# Side-chain swaps in a nanobody against haloacid dehalogenase

The target is haloacid dehalogenase from Corynebacterium: MKLLVDLPGTLVRTPRDARDRALLQAAGIYDVASEQAQKFWQVFAGLRPAYFSGDLGDQRFWQQMIARVGLDDCDIAEAIAADTNPSNHLDTEVWGCIDSLLDAGMSVGGTANCPLSQAQNLRSQHPQFAELDALVLSCDIGVALPDERMLEVAADAIGGSVRETMFISTNEGHLAAAAELGMCARLYLGVGQLCELVDQVSR

The starting nanobody, numbered sequentially along its chain: QLQLVESGGGLVQAGGSMRLSCAASGFRARQIMGWHRQAPGKQRELVAKIDGGSPDYDDSVKGRFTISRDNTKNTVYLQMNSLKVEDTAVYYCAATYNLFFRSLTYWGQGTQVTVSS

A model of the two together, with the target as the first chain:
């Protein structure tokens, strides 16, 4: 059995509430319950696939956000910083389990939806990623989860078939895509779930 | 799904020309695409690659071969001119993902090119 970990919300932690507040503030939106905030998130979600695939760069993504939402006071540089500069960090307990799985001889790879501008930062700030059998970023593939091609490439990159692969994620759409491919899709329930897997492969 | 299918190979006289095609189903225009060849008794070797419109060639084919890409048809071409008997090989289309710390390459099944004197 081989493992793919969908990194956002598992190994890579971002304080989502803090990031979301910083994004709205950079956009000049101060009432999080306003209709403009609702429209902001709707347009944001709609543009993210092209941003994650690398079809939109930072500048064009935020220019389209401004135009489609009707933002009067958006600071693009601040918005980019808010989207890329949350306290991204590795969860050291999750890493400990992954490192133990790798030491036991399991193939382990990572997936992430990640725009082009954030990929360099991710590569340079987390040397632990070099220990993975593969790290597959949406911008490097040109498609983003839940596109099944991202998971097909990721399974191939860790030397497995989809049927030999467990995929762990916090995202229901990503889990559905993995299940449709024939992977063992599992909702991430916390580090204890990975500790149990370490115990199973270490016996 | 992800598939590479070569066409255009065959028999040609030395000094002649031939164009190979590779239909690259499922691959995006950003993928590094290339042609490799394997002559009888030899190892597979890179012939030409194209990365974002920037071609690169093995020295043995420079000035004779041209790689090109039609993103609207999702197809990669190898135009081979001034063919030599030494160019006889099975030619393989390749698509390469440059992943963070490694490469992943997908291969076609190959097409035979035979150059007769």
């Amino acid at each position: 059995m081989k493992l793919l970990v969908d990194l956002p919300g598992t190994l890579v932690r971002t304080p989502r509430d803090a990031r979301d507040r910083a994004l709205l503030q950079a956009a000049g939106i101060y009432d999080v319950a306003s209709e403009q905030a609702q429209k902001f998130w709707q347009v944001f979600a709609g543009l993210r696939p092209a941003y994650f695939s690398g079809d939109l760069g930072d500048q064009r993504f935020w220019q389209q956000m401004i135009a489609r939402v009707g933002l009067d006071d958006c600071d693009i540089a601040e918005a980019i910083a808010a989207d890329t500069n949350p306290s991204n960090h590795l969860d050291t307990e999750v890493w400990g389990c992954i490192d133990s799985l790798l030491d036991a001889g399991m193939s382990v790879g990572g997936t992430a939806n990640c725009p082009l501008s954030q990929a360099q930062n991710l590569r340079s700030q987390h040397p632990q990623f070099a220990e993975l059998d593969a790290l597959v970023l949406s911008c490097d593939i040109g498609v983003a989860l839940p596109d099944e091609r991202m998971l097909e490439v990721a399974a191939d990159a860790i030397g497995g078939s989809v049927r030999e692969t467990m995929f762990i994620s916090t995202n229901e759409g990503h889990l559905a895509a993995a299940a449709e491919l024939g992977m063992c899709a599992r909702l991430y329930l916390g580090v204890g779930q990975l500790c149990e897997l370490v115990d199973q492969v270490s016996r | 799904q992800l598939q590479l299918v070569e066409s255009g190979g065959g028999l040609v006289q030395a000094g002649g020309s031939m164009r190979l095609s590779c239909a690259a189903s499922g691959f995006r225009a950003r993928q590094i695409m290339g042609w490799h060849r394997q002559a009888p008794g030899k190892q597979r070797e890179l012939v030409a690659k194209i990365d974002g419109g920037s071609p690169d060639y093995d020295d043995s084919v420079k000035g004779r071969f041209t790689i090109s890409r039609d993103n609207t048809k999702n197809t990669v071409y190898l135009q081979m001119n001034s063919l030599k008997v030494e160019d006889t090989a099975v030619y393989y289309c390749a698509a390469t993902y440059n992943l963070f710390f490694r490469s992943l390459t997908y291969w076609g099944q190959g097409t035979q090119v035979t150059v007769s004197s």

All structures and binding outcomes here are computed predictions, not measurements.

1. Carrying Y97H and L99K, the binder is predicted to attach to the target far less firmly. In the starting design's CDR3 loop, Tyr97 rests against target Ile141 and Val153, while Leu99 grazes target Leu135, Val136, Ile141 and Ala157. The mutant has no reliable pose, but putting polar and charged groups beside this greasy surface is a plausible cost. The starting design remains the current lead.

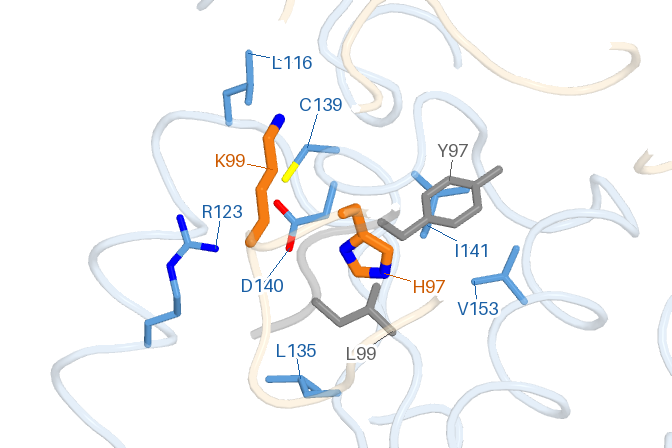
Y97H and L99K laid onto the earlier pose near target Leu135, Ile141 and Val153, with old side chains gray, new ones orange and target residues blue. In every panel, a dashed line is a polar contact in that particular model; a bond that most other predictions lack is treated as absent in the text.

2. My read on F100E with R102T is a probable loss in predicted affinity. Binder Phe100 lies against target Arg123, Phe129 and Leu135. Glutamate forms a salt bridge with that arginine, but leaves Phe129 and sits near the like charge of target Asp140. Binder Arg102 hydrogen-bonds to the target backbone at Asp133 and Ala157, whereas the shorter threonine only brushes Asp133. Either swap could outweigh the new salt bridge, and neither is kept.

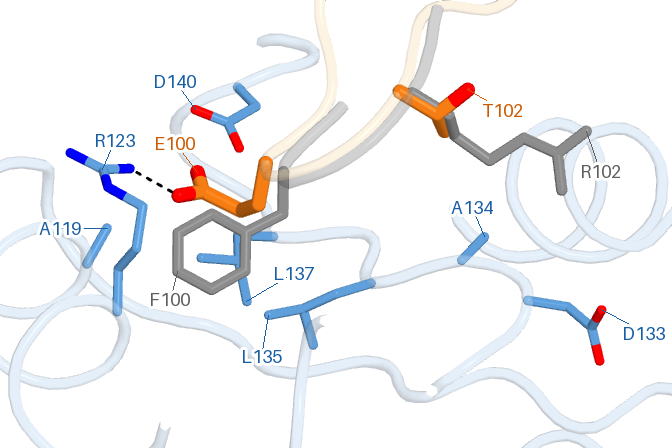
F100E and R102T beside target Arg123, Asp133, Leu135 and Asp140.

3. The model suggests that Y97W with Y106R leaves affinity much lower than before. Binder Tyr97 sits on target Ile141 and Val153, and binder Tyr106 both touches and hydrogen-bonds to target Asp156. Arginine might seem a natural partner for that aspartate, but the mutant cannot be placed with confidence. Tryptophan may be too bulky, or the ring at 106 may be missed. Both swaps are dropped.

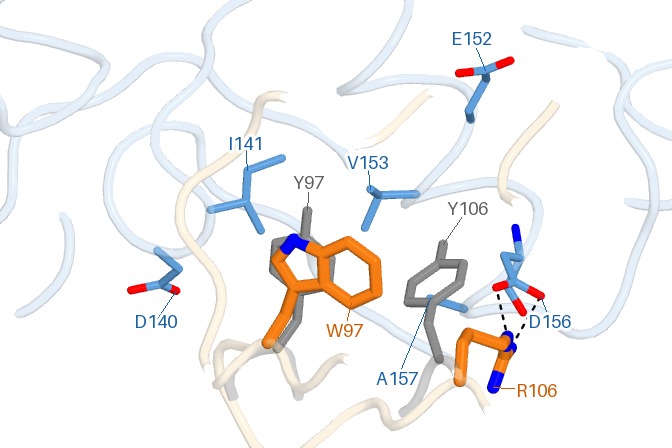
Y97W and Y106R near target Ile141, Val153 and Asp156.

4. Next come R28Y and F100L. Predicted affinity for the target: improved. In CDR1, binder position 28 gives up a salt bridge to target Asp55 and a hydrogen bond to the Gly142 backbone, and the tyrosine finds no lasting partner in this model. Binder Leu100 fits against target Arg123 and Leu137, with a backbone hydrogen bond to Arg123. Binder Arg30 also gains contacts with target Gly54, Asp140 and Ile141, although binder Leu2 and Gly26 let go of target Arg149. The credit cannot be divided, and both swaps enter the current lead.

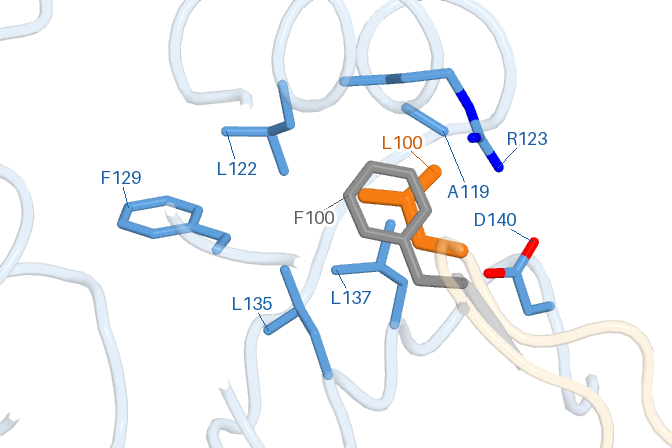
F100L among target Arg123, Phe129, Leu135 and Leu137.

5. With R30W and L104M, the binder is expected to hold the target far less firmly. Binder Arg30 forms a salt bridge with target Asp55, hydrogen-bonds to the Ser53 and Gly54 backbone, and lies along Asp140 to Gly142. Binder Leu104 leans on target Asp156 and Ala157. No trustworthy pose emerges for the mutant. Tryptophan probably cannot replace arginine's polar network, though methionine may contribute too. The current lead stands.

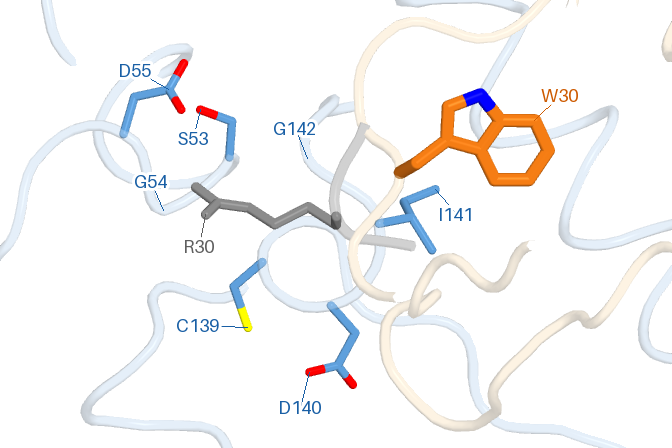
R30W laid onto the earlier pose, near target Ser53, Gly54, Asp55 and Ile141.

6. For A29S with Y97F, the prediction is a probable gain in affinity. Binder Phe97 keeps the tyrosine's contacts with target Ile141 and Val153, and shedding the hydroxyl may suit these nonpolar neighbors. Binder Ala29 only skims target Ile141, and serine adds similarly faint contacts with Ser53, Asp55 and Gly142. The gain comes even though binder Arg30 loses its bonds to target Ser53 and Asp55. Neither swap is tested alone, and both are carried forward.

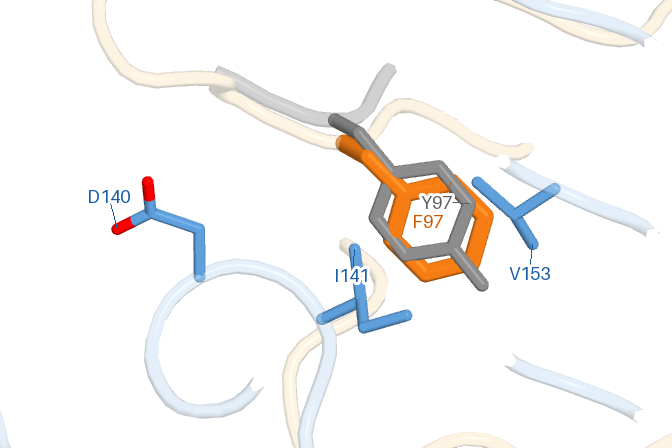
Y97F beside target Asp140, Ile141 and Val153.

7. The model suggests that Y28F lowers affinity for the target. As modeled in the current lead, binder Tyr28 now lies against target Val143, Arg149 and Val153, while phenylalanine makes no persistent contact. Only a hydroxyl separates the two, so that group may help seat the residue. Binder Arg30 recovers its bonds to target Ser53 and Asp55, but this does not compensate, and Tyr28 stays.

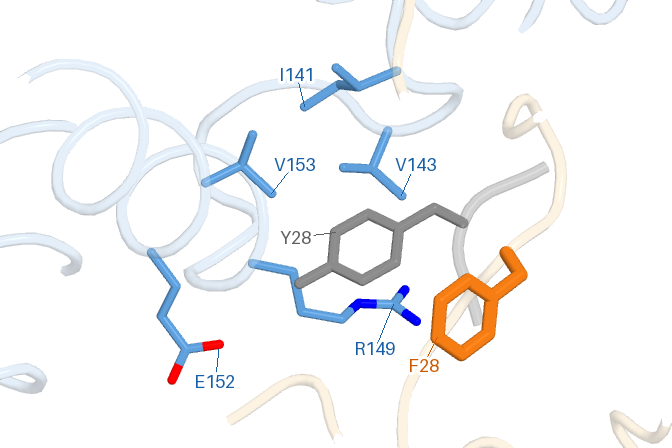
Y28F near target Val143, Arg149 and Val153.

8. The swaps are Y28Q and F97L. Computed affinity: worsened. Binder Gln28 touches target Gly142 and Val143, giving up the tyrosine's reach to Arg149 and Val153. Binder Leu97 still meets target Ile141 and Val153, though perhaps less fully than a ring does. Hydrogen bonds appear elsewhere in CDR1, while binder Arg30 slips off target Ile141. The contacts do not single out a cause, and the pair is set aside.

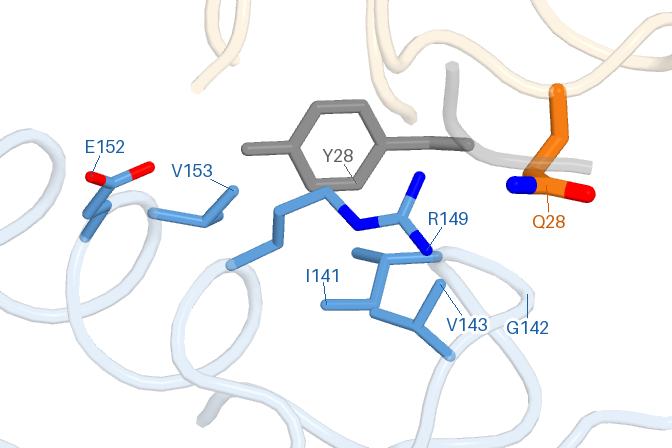
Y28Q near target Gly142, Val143, Arg149 and Val153.

9. Carrying R102L, the binder is predicted to attach much less firmly. Binder Arg102 donates hydrogen bonds to the target backbone at Asp133 and Ala157. Leucine's side chain has no donor and merely rests on target Ala134. Nearby, binder Leu100 loses its hydrogen bond to target Arg123 and its contact with Leu137. This single swap suggests that arginine's long, polar reach anchors the surrounding loop, and Arg102 is retained.

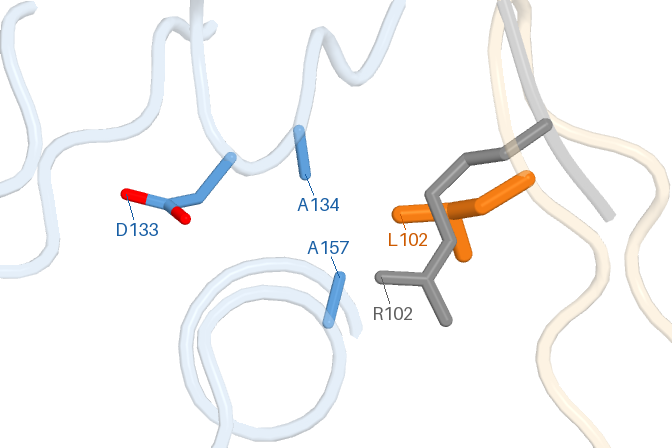
R102L beside target Asp133, Ala134 and Ala157.

10. My read on L100V with L104I is a likely loss in modeled affinity. Binder Val100 touches target Arg123, Leu135 and Leu137, but lacks the backbone hydrogen bonds that Leu100 makes to target Arg123 and Asp140. Binder Ile104 keeps leucine's contacts with target Asp156 and Ala157, while binder Phe101 loses target Arg123 and Leu135. Both new side chains branch next to the backbone, which may constrain the loop unfavorably. Neither is adopted.

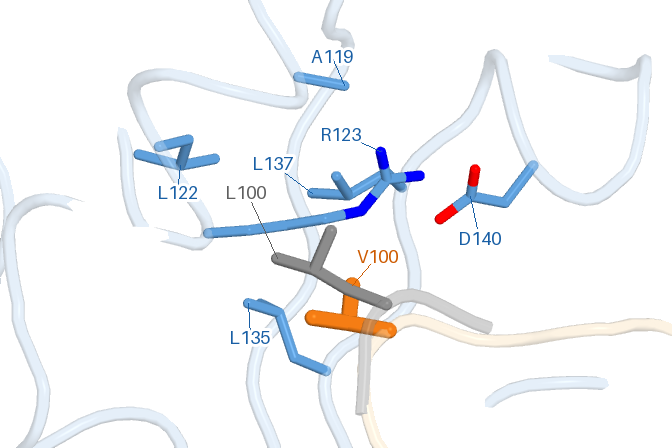
L100V among target Arg123, Leu135, Leu137 and Asp140.

11. According to the model, F27Y with Y106W leaves affinity lower than before. Binder position 27 keeps its backbone hydrogen bond to target Arg149. Binder Trp106 preserves the tyrosine's packing and hydrogen bond with target Asp156 and also reaches Val153. Further contacts appear from binder Gln1 and Tyr28, so the contacts do not explain the loss. The current lead is unchanged.

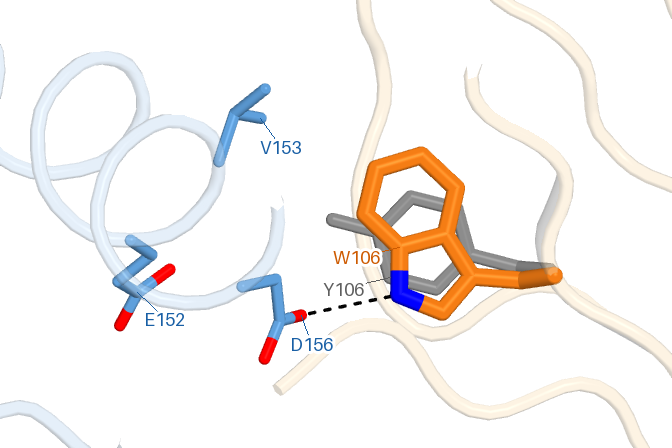
Y106W beside target Glu152, Val153 and Asp156.

12. With R30Y, the binder is expected to grip the target far less firmly. In the current lead, binder Arg30 hydrogen-bonds to the backbone of target Cys139 and runs along Asp140, Ile141 and Gly142. Tyrosine retains only the Gly142 contact. A flexible, positive side chain seems to suit this stretch of backbone carbonyls and acidic groups better than a rigid ring, and Arg30 stays.

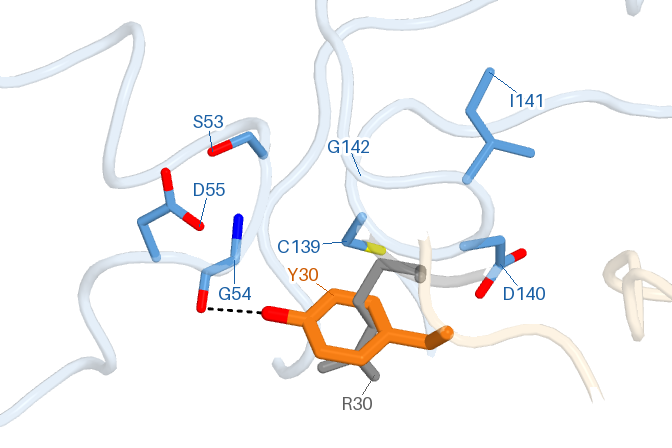
R30Y near target Cys139, Asp140, Ile141 and Gly142.

13. My read on Y28T is a probable gain in predicted affinity. Binder Thr28 trades the tyrosine's packing against target Val143, Arg149 and Val153 for a hydrogen bond to the Ile141 backbone and contact with Gly142. Binder Leu2 and Gly26 return to target Arg149, and binder Gln31 bonds to the target's Ile141 backbone. The small, hydroxyl-bearing residue may let CDR1 settle closer. Y28T joins the current lead.

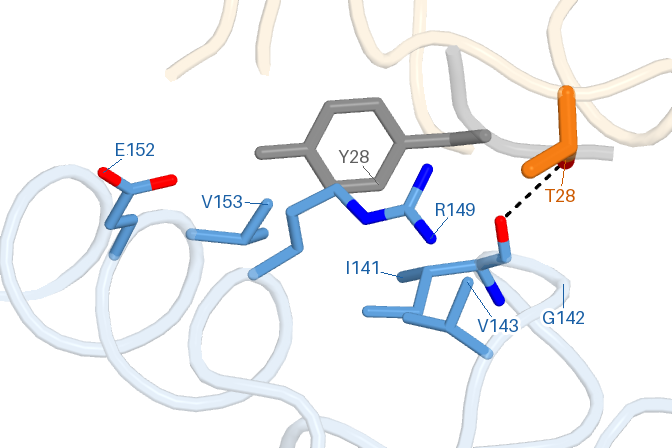
Y28T beside target Ile141, Gly142, Val143 and Arg149.

14. The model suggests that F101I with L104W leaves affinity far lower. Binder Phe101 nestles against target Arg123, Phe129 and Ala130, and binder Leu104 against target Asp156 and Ala157. The mutant yields no dependable pose, so its contacts are unknown. Removing an aromatic ring from the first patch or crowding the second could each be responsible. Both swaps are discarded.

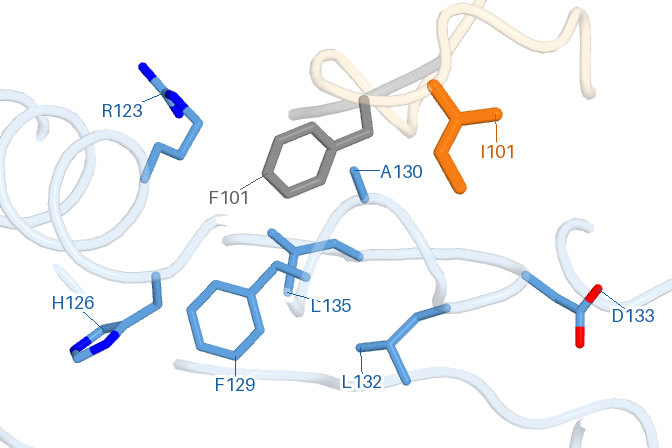
F101I among target Arg123, Phe129, Ala130 and Leu135.

15. Carrying L100A, the binder is predicted to attach more firmly. Binder Ala100 gives up leucine's contact with target Leu137 and its hydrogen bond to Arg123, but still touches Arg123 and Leu135. Its backbone now hydrogen-bonds directly to that of target Leu135. Trimming the side chain plausibly lets the two main chains approach each other. The current lead takes on L100A.

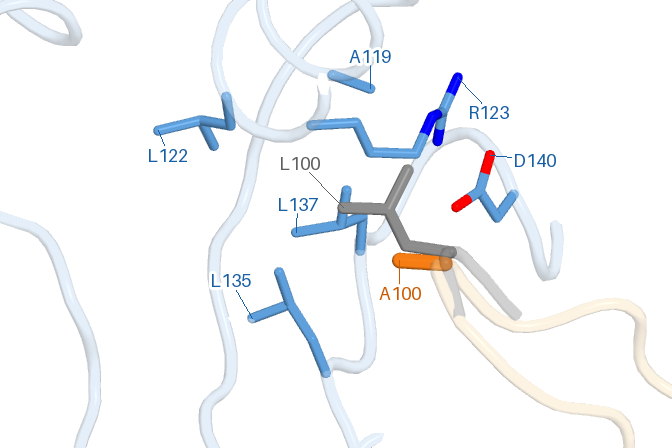
L100A beside target Arg123, Leu135 and Leu137.

16. The swap is L99N. Predicted affinity: greatly worsened. Binder Leu99 sits against target Val136. Asparagine exchanges that nonpolar contact for a hydrogen bond to the target's Leu135 backbone, while binder Ala100 loses its own bond there, along with its packing against target Arg123 and Leu135. The new bond seems to displace a better arrangement, and Leu99 is kept.

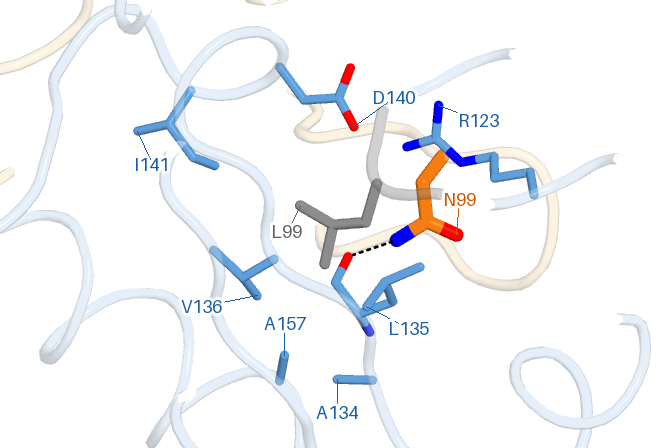
L99N near target Arg123, Leu135 and Val136.

The best design overall is mutant 15, which differs from the start by R28T, A29S, Y97F and F100A. It is predicted to bind far better than the start, with a confidently modeled interface.

Its sequence: QLQLVESGGGLVQAGGSMRLSCAASGFTSRQIMGWHRQAPGKQRELVAKIDGGSPDYDDSVKGRFTISRDNTKNTVYLQMNSLKVEDTAVYYCAATFNLAFRSLTYWGQGTQVTVSS

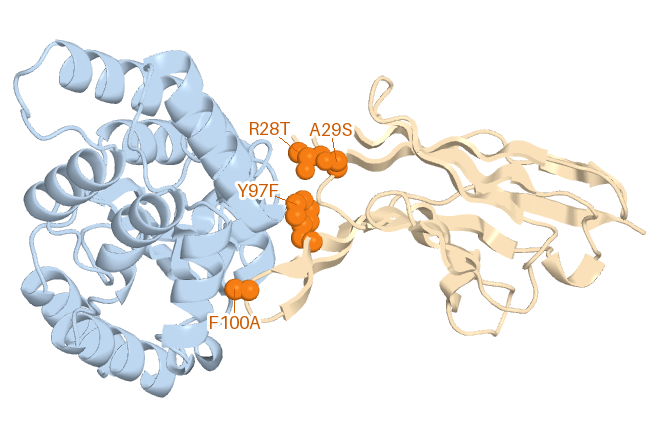
The whole final complex, with the target pale blue, the binder pale orange and the side chains that differ from the start as orange spheres.

The predictions favor a binder that combines hydrogen bonds to the target's backbone with well-fitted nonpolar packing. In CDR1, that means threonine at 28, bonding to target Ile141 alongside binder Gln31, and arginine at 30, reaching target Ser53, Gly54 and Cys139. In CDR3, it means arginine at 102, bonding to target Ala157. The single swaps at these arginines, to tyrosine at 30 and leucine at 102, each carry a large predicted cost.

For packing, the models favor binder Phe97 on target Ile141 and Val153, binder Leu99 on target Val136, and a small alanine at 100 that allows backbone pairing with target Leu135. Binder Phe101 covers the patch around target Phe129, while binder Leu104 and Tyr106 hold the helix at target Asp156. The preferences at 97, 101, 104 and 106 are less certain, because those positions change only in paired swaps.

The predictions argue against a polar residue at binder position 99, an aromatic ring at 30 and, more tentatively, an acidic or beta-branched residue at 100. They also discourage adding a salt bridge or hydrogen bond at the expense of the packing and backbone bonds around it.